Case study: a three-helix minibinder against NAD(P)H-nitrite reductase

The target is NAD(P)H-nitrite reductase from Eubacteriales; the sequence shown may be one domain of it.

Target sequence: MLKSLISKIFSKEQSQVVCGCMKVTAQEIVNAVKNGAKSFEEVQTVTKVGTGCGNCVESNKALVALLLK
Starting binder sequence: SRARAFRIMIRAVRRTARRTARRLLKAESNRDTERITLEGIREIRRLARRLGFSERDIDTFLAGLDVVILEEYERMANN

All structures here are computed models, and whether each change helped or hurt binding was likewise predicted by computation, not tested by measurement.

1. Trial 1 made the replacement N30→D at the start of the binder's second helix. Carrying N30→D, the binder was predicted to be unchanged in binding, and the parent sequence was kept. N30 lay against the target's L5, and D30 did the same. The added negative charge apparently found nothing nearby that mattered to it, for or against.

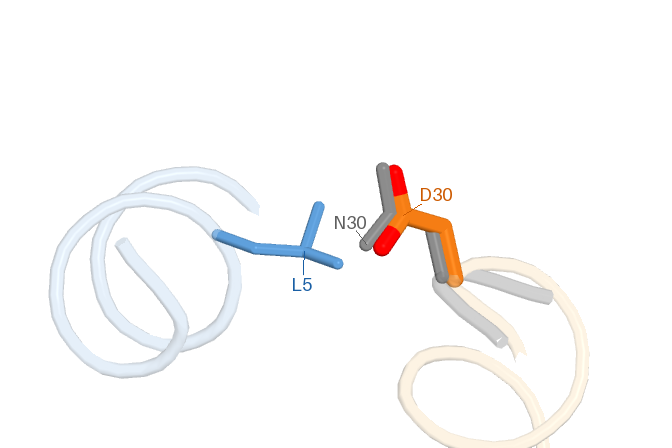
Close-up of N30→D beside the target's L5, with the old side chain in gray, the new one in orange and the target in blue. In every panel, a dashed line is a polar contact in that particular model; a bond that most other predictions lack is treated as absent in the text.

2. Trial 2 made the replacement R2→Q near the start of the binder's first helix. The model suggested that R2→Q left affinity for the target about where it was, so the parent sequence stood. R2 had formed a salt bridge with the target's E58; the uncharged Q2 made no lasting contact. That charge pair probably contributed little to the predicted binding.

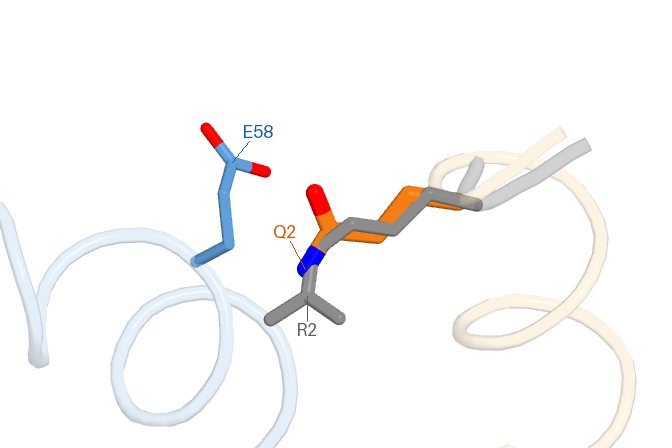
Close-up of R2→Q near the target's E58.

3. Trial 3 combined I41→V in the second helix with D57→N/F61→V in the third. The predicted grip of the variant on the target neither tightened nor loosened appreciably, and the parent sequence was retained. The shorter V41 still met the target's F10 but no longer E13. N57 kept only a marginal contact with S59, where D57 had formed an H-bond, and V61, like F61, touched the target only lightly. With three replacements made together, small gains and losses could have cancelled.

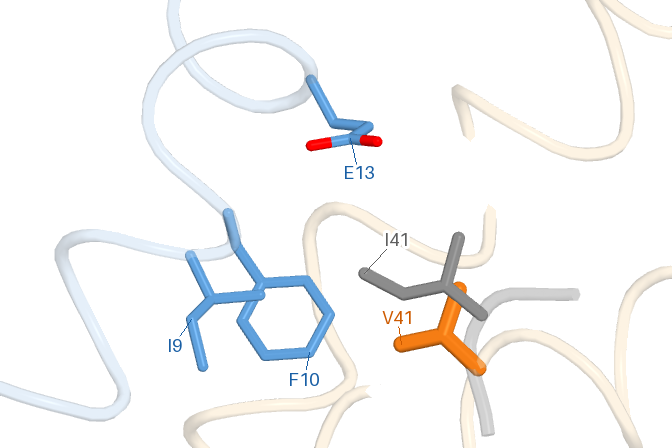
Close-up of I41→V with the target's I9, F10 and E13.

4. Trial 4 made the replacement T37→F in the middle of the second helix. With variant T37→F on the binder, predicted affinity was decreased relative to the parent sequence, which was therefore kept. T37 rested on the target's I9 and F10; F37 reached these and I6 as well. Yet the binder's E34 and L38 lost their contacts with I9, and L38 also left E13. The larger aromatic ring may have gained its own contacts at its neighbors' expense.

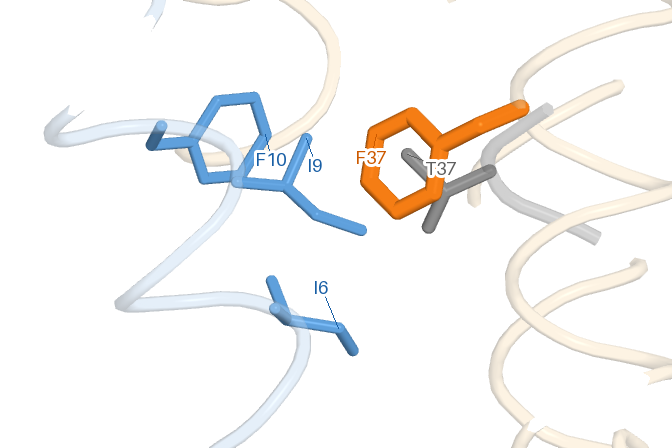
Close-up of T37→F with the target's I6, I9 and F10.

5. Trial 5 made the replacement D57→Y near the start of the third helix. Predicted annotation for D57→Y: strongly affinity-reducing. The parent sequence was kept. D57 had both touched the target's S59 and formed an H-bond with it; Y57 still touched S59 but without the H-bond. Since D57→N in trial 3 also gave up that bond without a predicted penalty, the bulk of the tyrosine is the likelier problem.

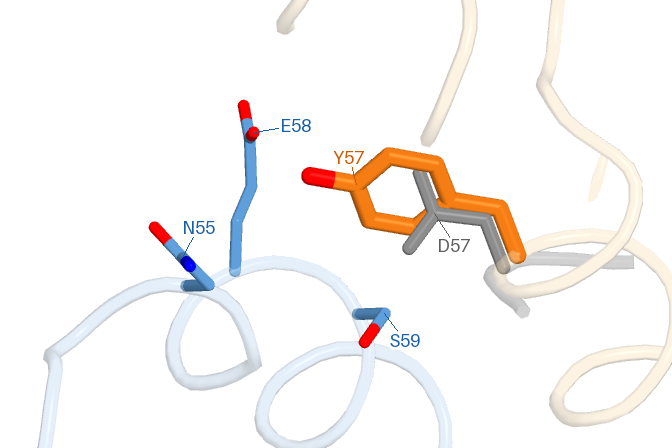
Close-up of D57→Y with the target's N55, E58 and S59.

6. Trial 6 combined R2→N in the first helix with D59→H/E71→D in the third. Carrying all three, the binder was predicted to be essentially unchanged in binding, and the parent sequence remained in place. N2 only grazed the target's E58, losing the salt bridge. H59 exchanged D59's H-bond to the backbone of S15 for one with E13, while D71 lost a slight contact with K69. The binder's L38 and I41 also moved off E13, so the new contacts were offset by losses.

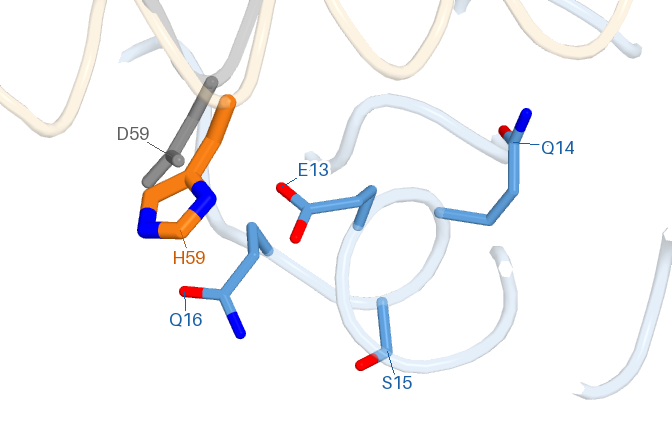
Close-up of D59→H with the target's E13, Q14, S15 and Q16.

7. Trial 7 combined I10→E in the first helix with L62→I/V67→Q in the third. The model suggested that these replacements left affinity for the target lower than before, and the parent sequence was kept. I10 had lain against the target's A62 and L66; E10 kept only L66. I62 added F10 to its contact with Q14, and Q67 added V30 to its contact with L67. A charged side chain suits an apolar surface poorly, which may explain part of the loss, but the trial cannot separate the three.

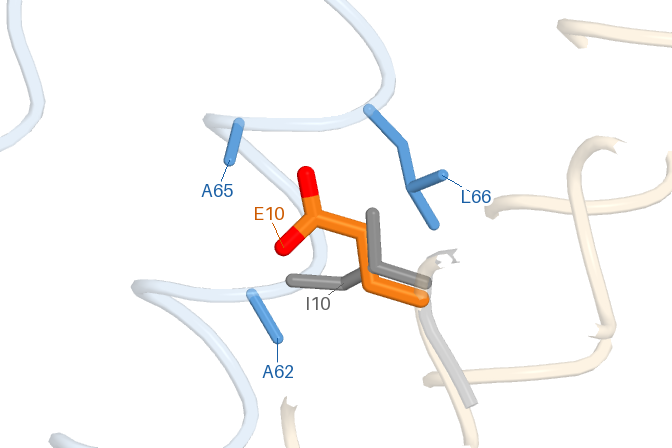
Close-up of I10→E with the target's A62, A65 and L66.

8. Trial 8 made the replacement D59→N in the third helix. The predicted grip of the D59→N variant on the target tightened, and N59 was carried into a new parent sequence. D59 had touched the target's Q14 and S15 and formed an H-bond to the backbone of S15. N59 still touched S15, and its side chain formed H-bonds to the backbone of both S15 and V17. An uncharged amide probably suits this stretch of exposed backbone better than an acid.

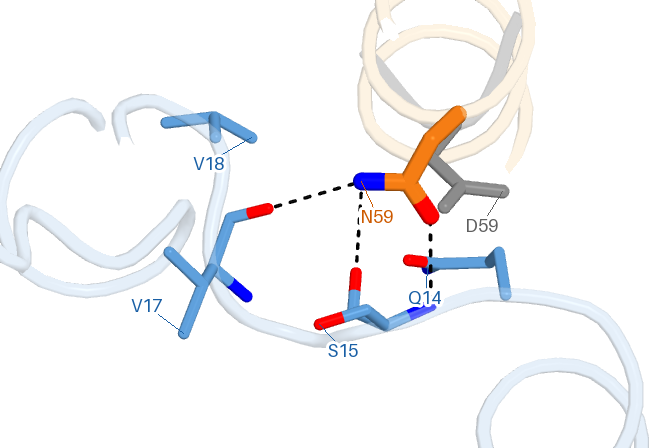
Close-up of D59→N with the target's Q14, S15, V17 and V18.

9. Trial 9 combined L24→I, near the end of the first helix, with T60→A/D66→L in the third. With this variant on the binder, predicted affinity was increased relative to the parent sequence, and all three replacements were carried forward. I24 settled against the target's L2, where L24 had only brushed I6. A60 kept V18, S59 and L63 but lost N60. L66 touched I9, F10 and E13, where D66 had met F10 alone. An apolar side chain in place of an acid plausibly suits I9 and F10, though this trial cannot apportion the gain.

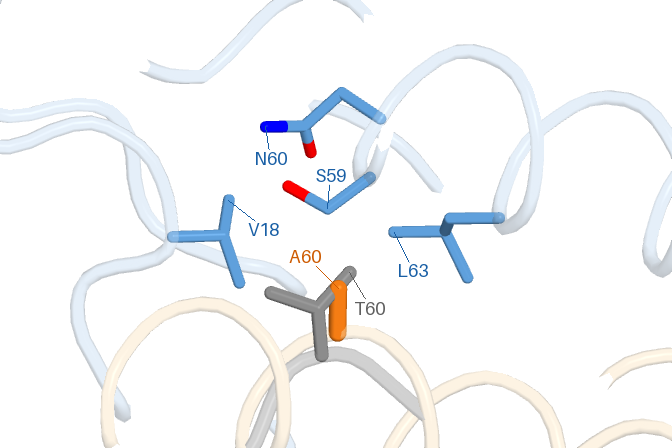
Close-up of T60→A with the target's V18, S59, N60 and L63.

10. Trial 10 made the replacement L70→S in the third helix. Predicted annotation for L70→S: affinity-neutral. The parent sequence was kept. L70 had rested on the target's L2, K3 and F10, whereas the small, polar S70 made no lasting contact. The contacts do not explain why so visible a loss carried no predicted cost.

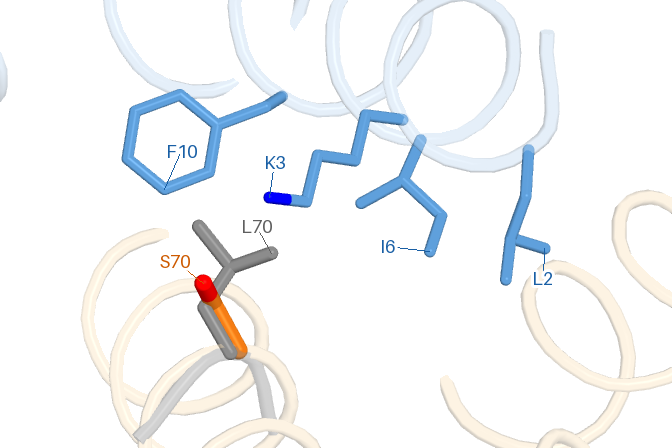
Close-up of L70→S with the target's L2, K3, I6 and F10.

11. Trial 11 made the replacement I24→L, restoring the starting residue at this position alone. Carrying I24→L, the binder was predicted to be greatly impaired in binding, so the parent sequence kept I24. L24 left the target's L2 and only brushed I6. The binder's T33 gained L2 and L5, but L66 lost I9 and the backbone of A63 lost its H-bond to Q14. Both side chains are apolar and equal in size, so the difference probably lies in their shape.

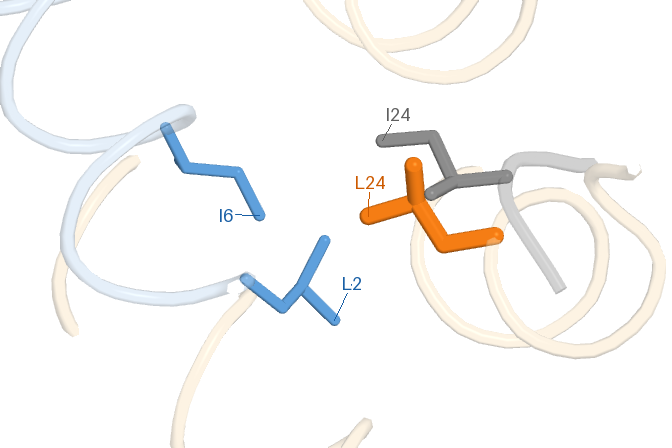
Close-up of I24→L with the target's L2 and I6.

12. Trial 12 made the replacement A63→F in the third helix. The model suggested that A63→F left affinity for the target far lower than before, and the parent sequence was kept. The backbone of A63 had formed an H-bond to the target's Q14. F63 lost that bond while its ring touched Q14, S15, Q16, V18 and A26. The binder's R56 also lost V18 and C19. The large ring was probably too bulky for a place that suited alanine, despite its many contacts.

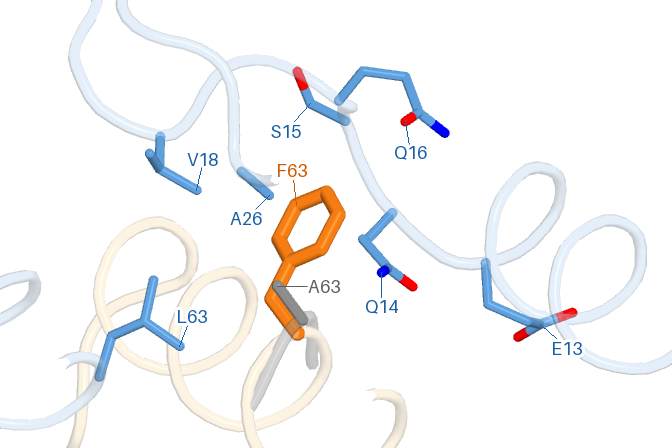
Close-up of A63→F with the target's E13, Q14, S15, Q16, V18, A26 and L63.

13. Trial 13 made the replacement L70→P in the third helix. The predicted grip of the L70→P variant on the target loosened severely, and the parent sequence was retained. P70 touched the target's I6 instead of L2, K3 and F10. Elsewhere, L38 lost I9, L62 lost E13 and the backbone of A63 lost its H-bond to Q14. Since L70→S shed the same contacts without predicted cost, the likelier fault is proline's disruption of the helix.

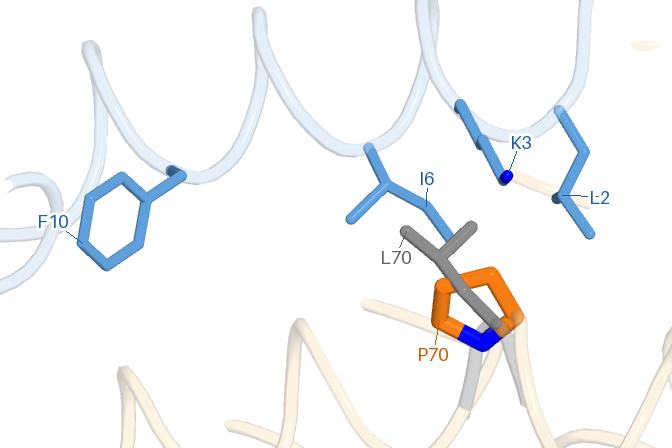
Close-up of L70→P with the target's L2, K3, I6 and F10.

14. Trial 14 combined D57→S/N59→Q/L70→E, all in the third helix. With this variant on the binder, predicted affinity was decreased relative to the parent sequence, which was kept. E70 gained a salt bridge with the target's K3 and still touched F10. However, S57 lost the H-bond to S59, Q59 lost the one to the backbone of V17, and the binder's R45 lost its salt bridge with E13. The new charge pair apparently did not repay these losses, but no single replacement can be blamed.

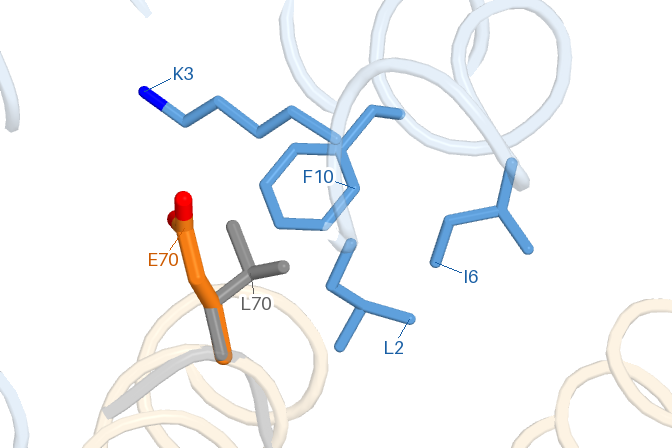
Close-up of L70→E with the target's L2, K3, I6 and F10.

15. Trial 15 made the replacement R56→Q near the start of the third helix. Predicted annotation for R56→Q: affinity-enhancing. Q56 was carried into a new parent sequence. R56 had lain against the target's V17, V18, C19 and G20. Q56 kept V18 and C19, and its side chain formed an H-bond to the backbone of G20. A shorter, uncharged amide probably fits this loop better than a long, charged side chain.

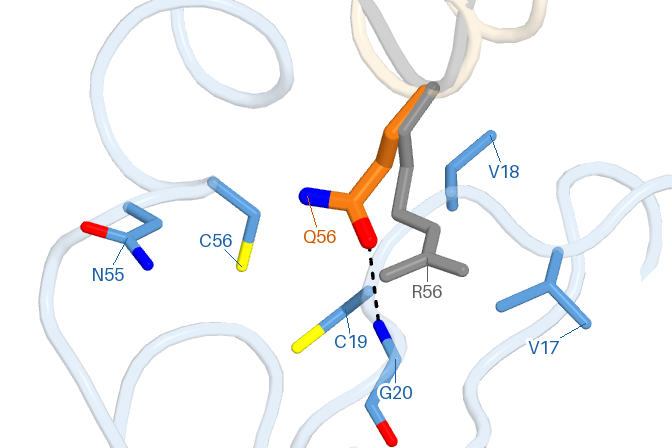
Close-up of R56→Q with the target's V17, V18, C19, G20, N55 and C56.

16. Trial 16 made the replacement F61→P in the third helix. Carrying F61→P, the binder was predicted to be greatly impaired in binding, and the parent sequence was kept. Neither residue did much at the interface itself: F61 grazed the target's A62, and P61 grazed S59. Losses appeared farther away, including R2's salt bridge with E58 and Q56's contact with V18. Proline probably disturbed the helix that positions its neighbors.

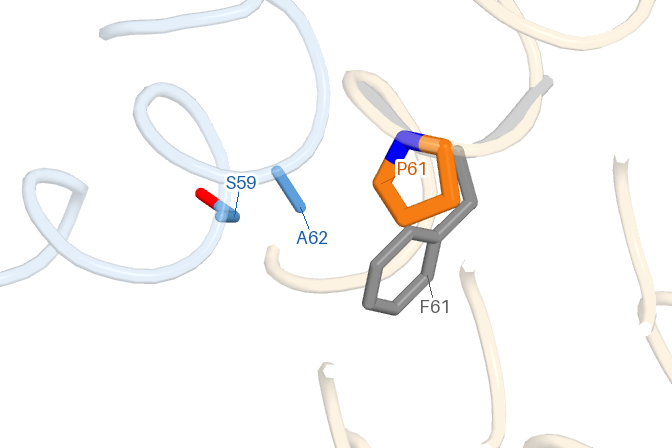
Close-up of F61→P with the target's S59 and A62.

17. Trial 17 combined R2→L/I24→L in the first helix with A63→F in the third. The model suggested that the three left affinity for the target far lower than before, and the parent sequence was kept. L2 lost the salt bridge with the target's E58, L24 exchanged L2 for I6, and F63 touched A26, V30 and L63 while its backbone lost the H-bond to Q14. I24→L and A63→F had each been predicted strongly harmful alone, so the result is consistent with both.

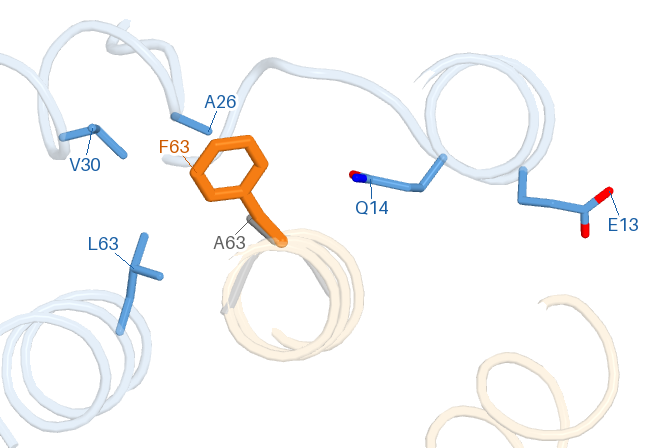
Close-up of A63→F, in the combined variant, with the target's E13, Q14, A26, V30 and L63.

The overall best design was the parent sequence left after trial 15, which carries L24→I/R56→Q/D59→N/T60→A/D66→L. It was predicted to bind far better than the starting binder.

Final binder sequence: SRARAFRIMIRAVRRTARRTARRILKAESNRDTERITLEGIREIRRLARRLGFSEQDINAFLAGLLVVILEEYERMANN

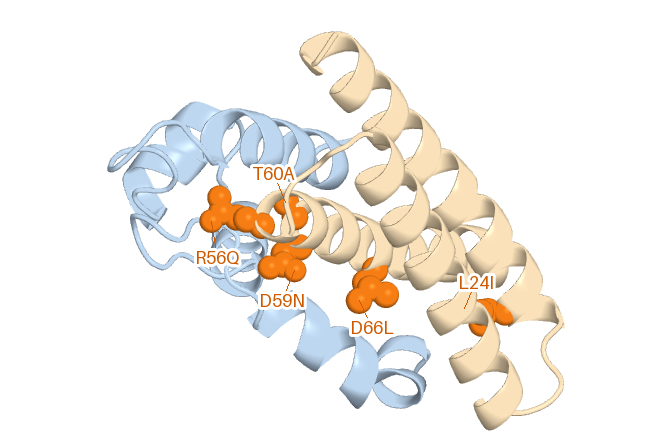
The whole final complex, with the target in pale blue, the binder in pale orange and the side chains that differ from the start as orange spheres.

What this target wants from a binder, as far as the predictions go, is an apolar core flanked by uncharged polar side chains. Against the target's L2, they favor isoleucine at binder position 24; leucine there was strongly disfavored. Leucine at 66, facing I9 and F10, and alanine at 60 arrived in a favorable combination, so their separate worth is unknown. An apolar residue at 10, near A62 and L66, also seems preferable to glutamate, though that evidence comes from a combined trial.

Along the target's loop from S15 to G20, the predictions favor side chains that form H-bonds to the backbone: asparagine at 59 and glutamine at 56. Position 63 should stay small, and phenylalanine is best avoided there and at 37. Position 57 should not carry tyrosine; asparagine was tolerated in combination, while serine appeared only in a combination that fared worse.

Proline should be kept out of the third helix at 61 and 70. Position 70 otherwise tolerated serine, and the value of glutamate there remains unresolved. Positions 2 and 30 look permissive: losing the salt bridge to E58 or adding a charge near L5 changed little. The broader lesson is that more contact did not reliably mean better predicted binding; the fit of each side chain to its place mattered more.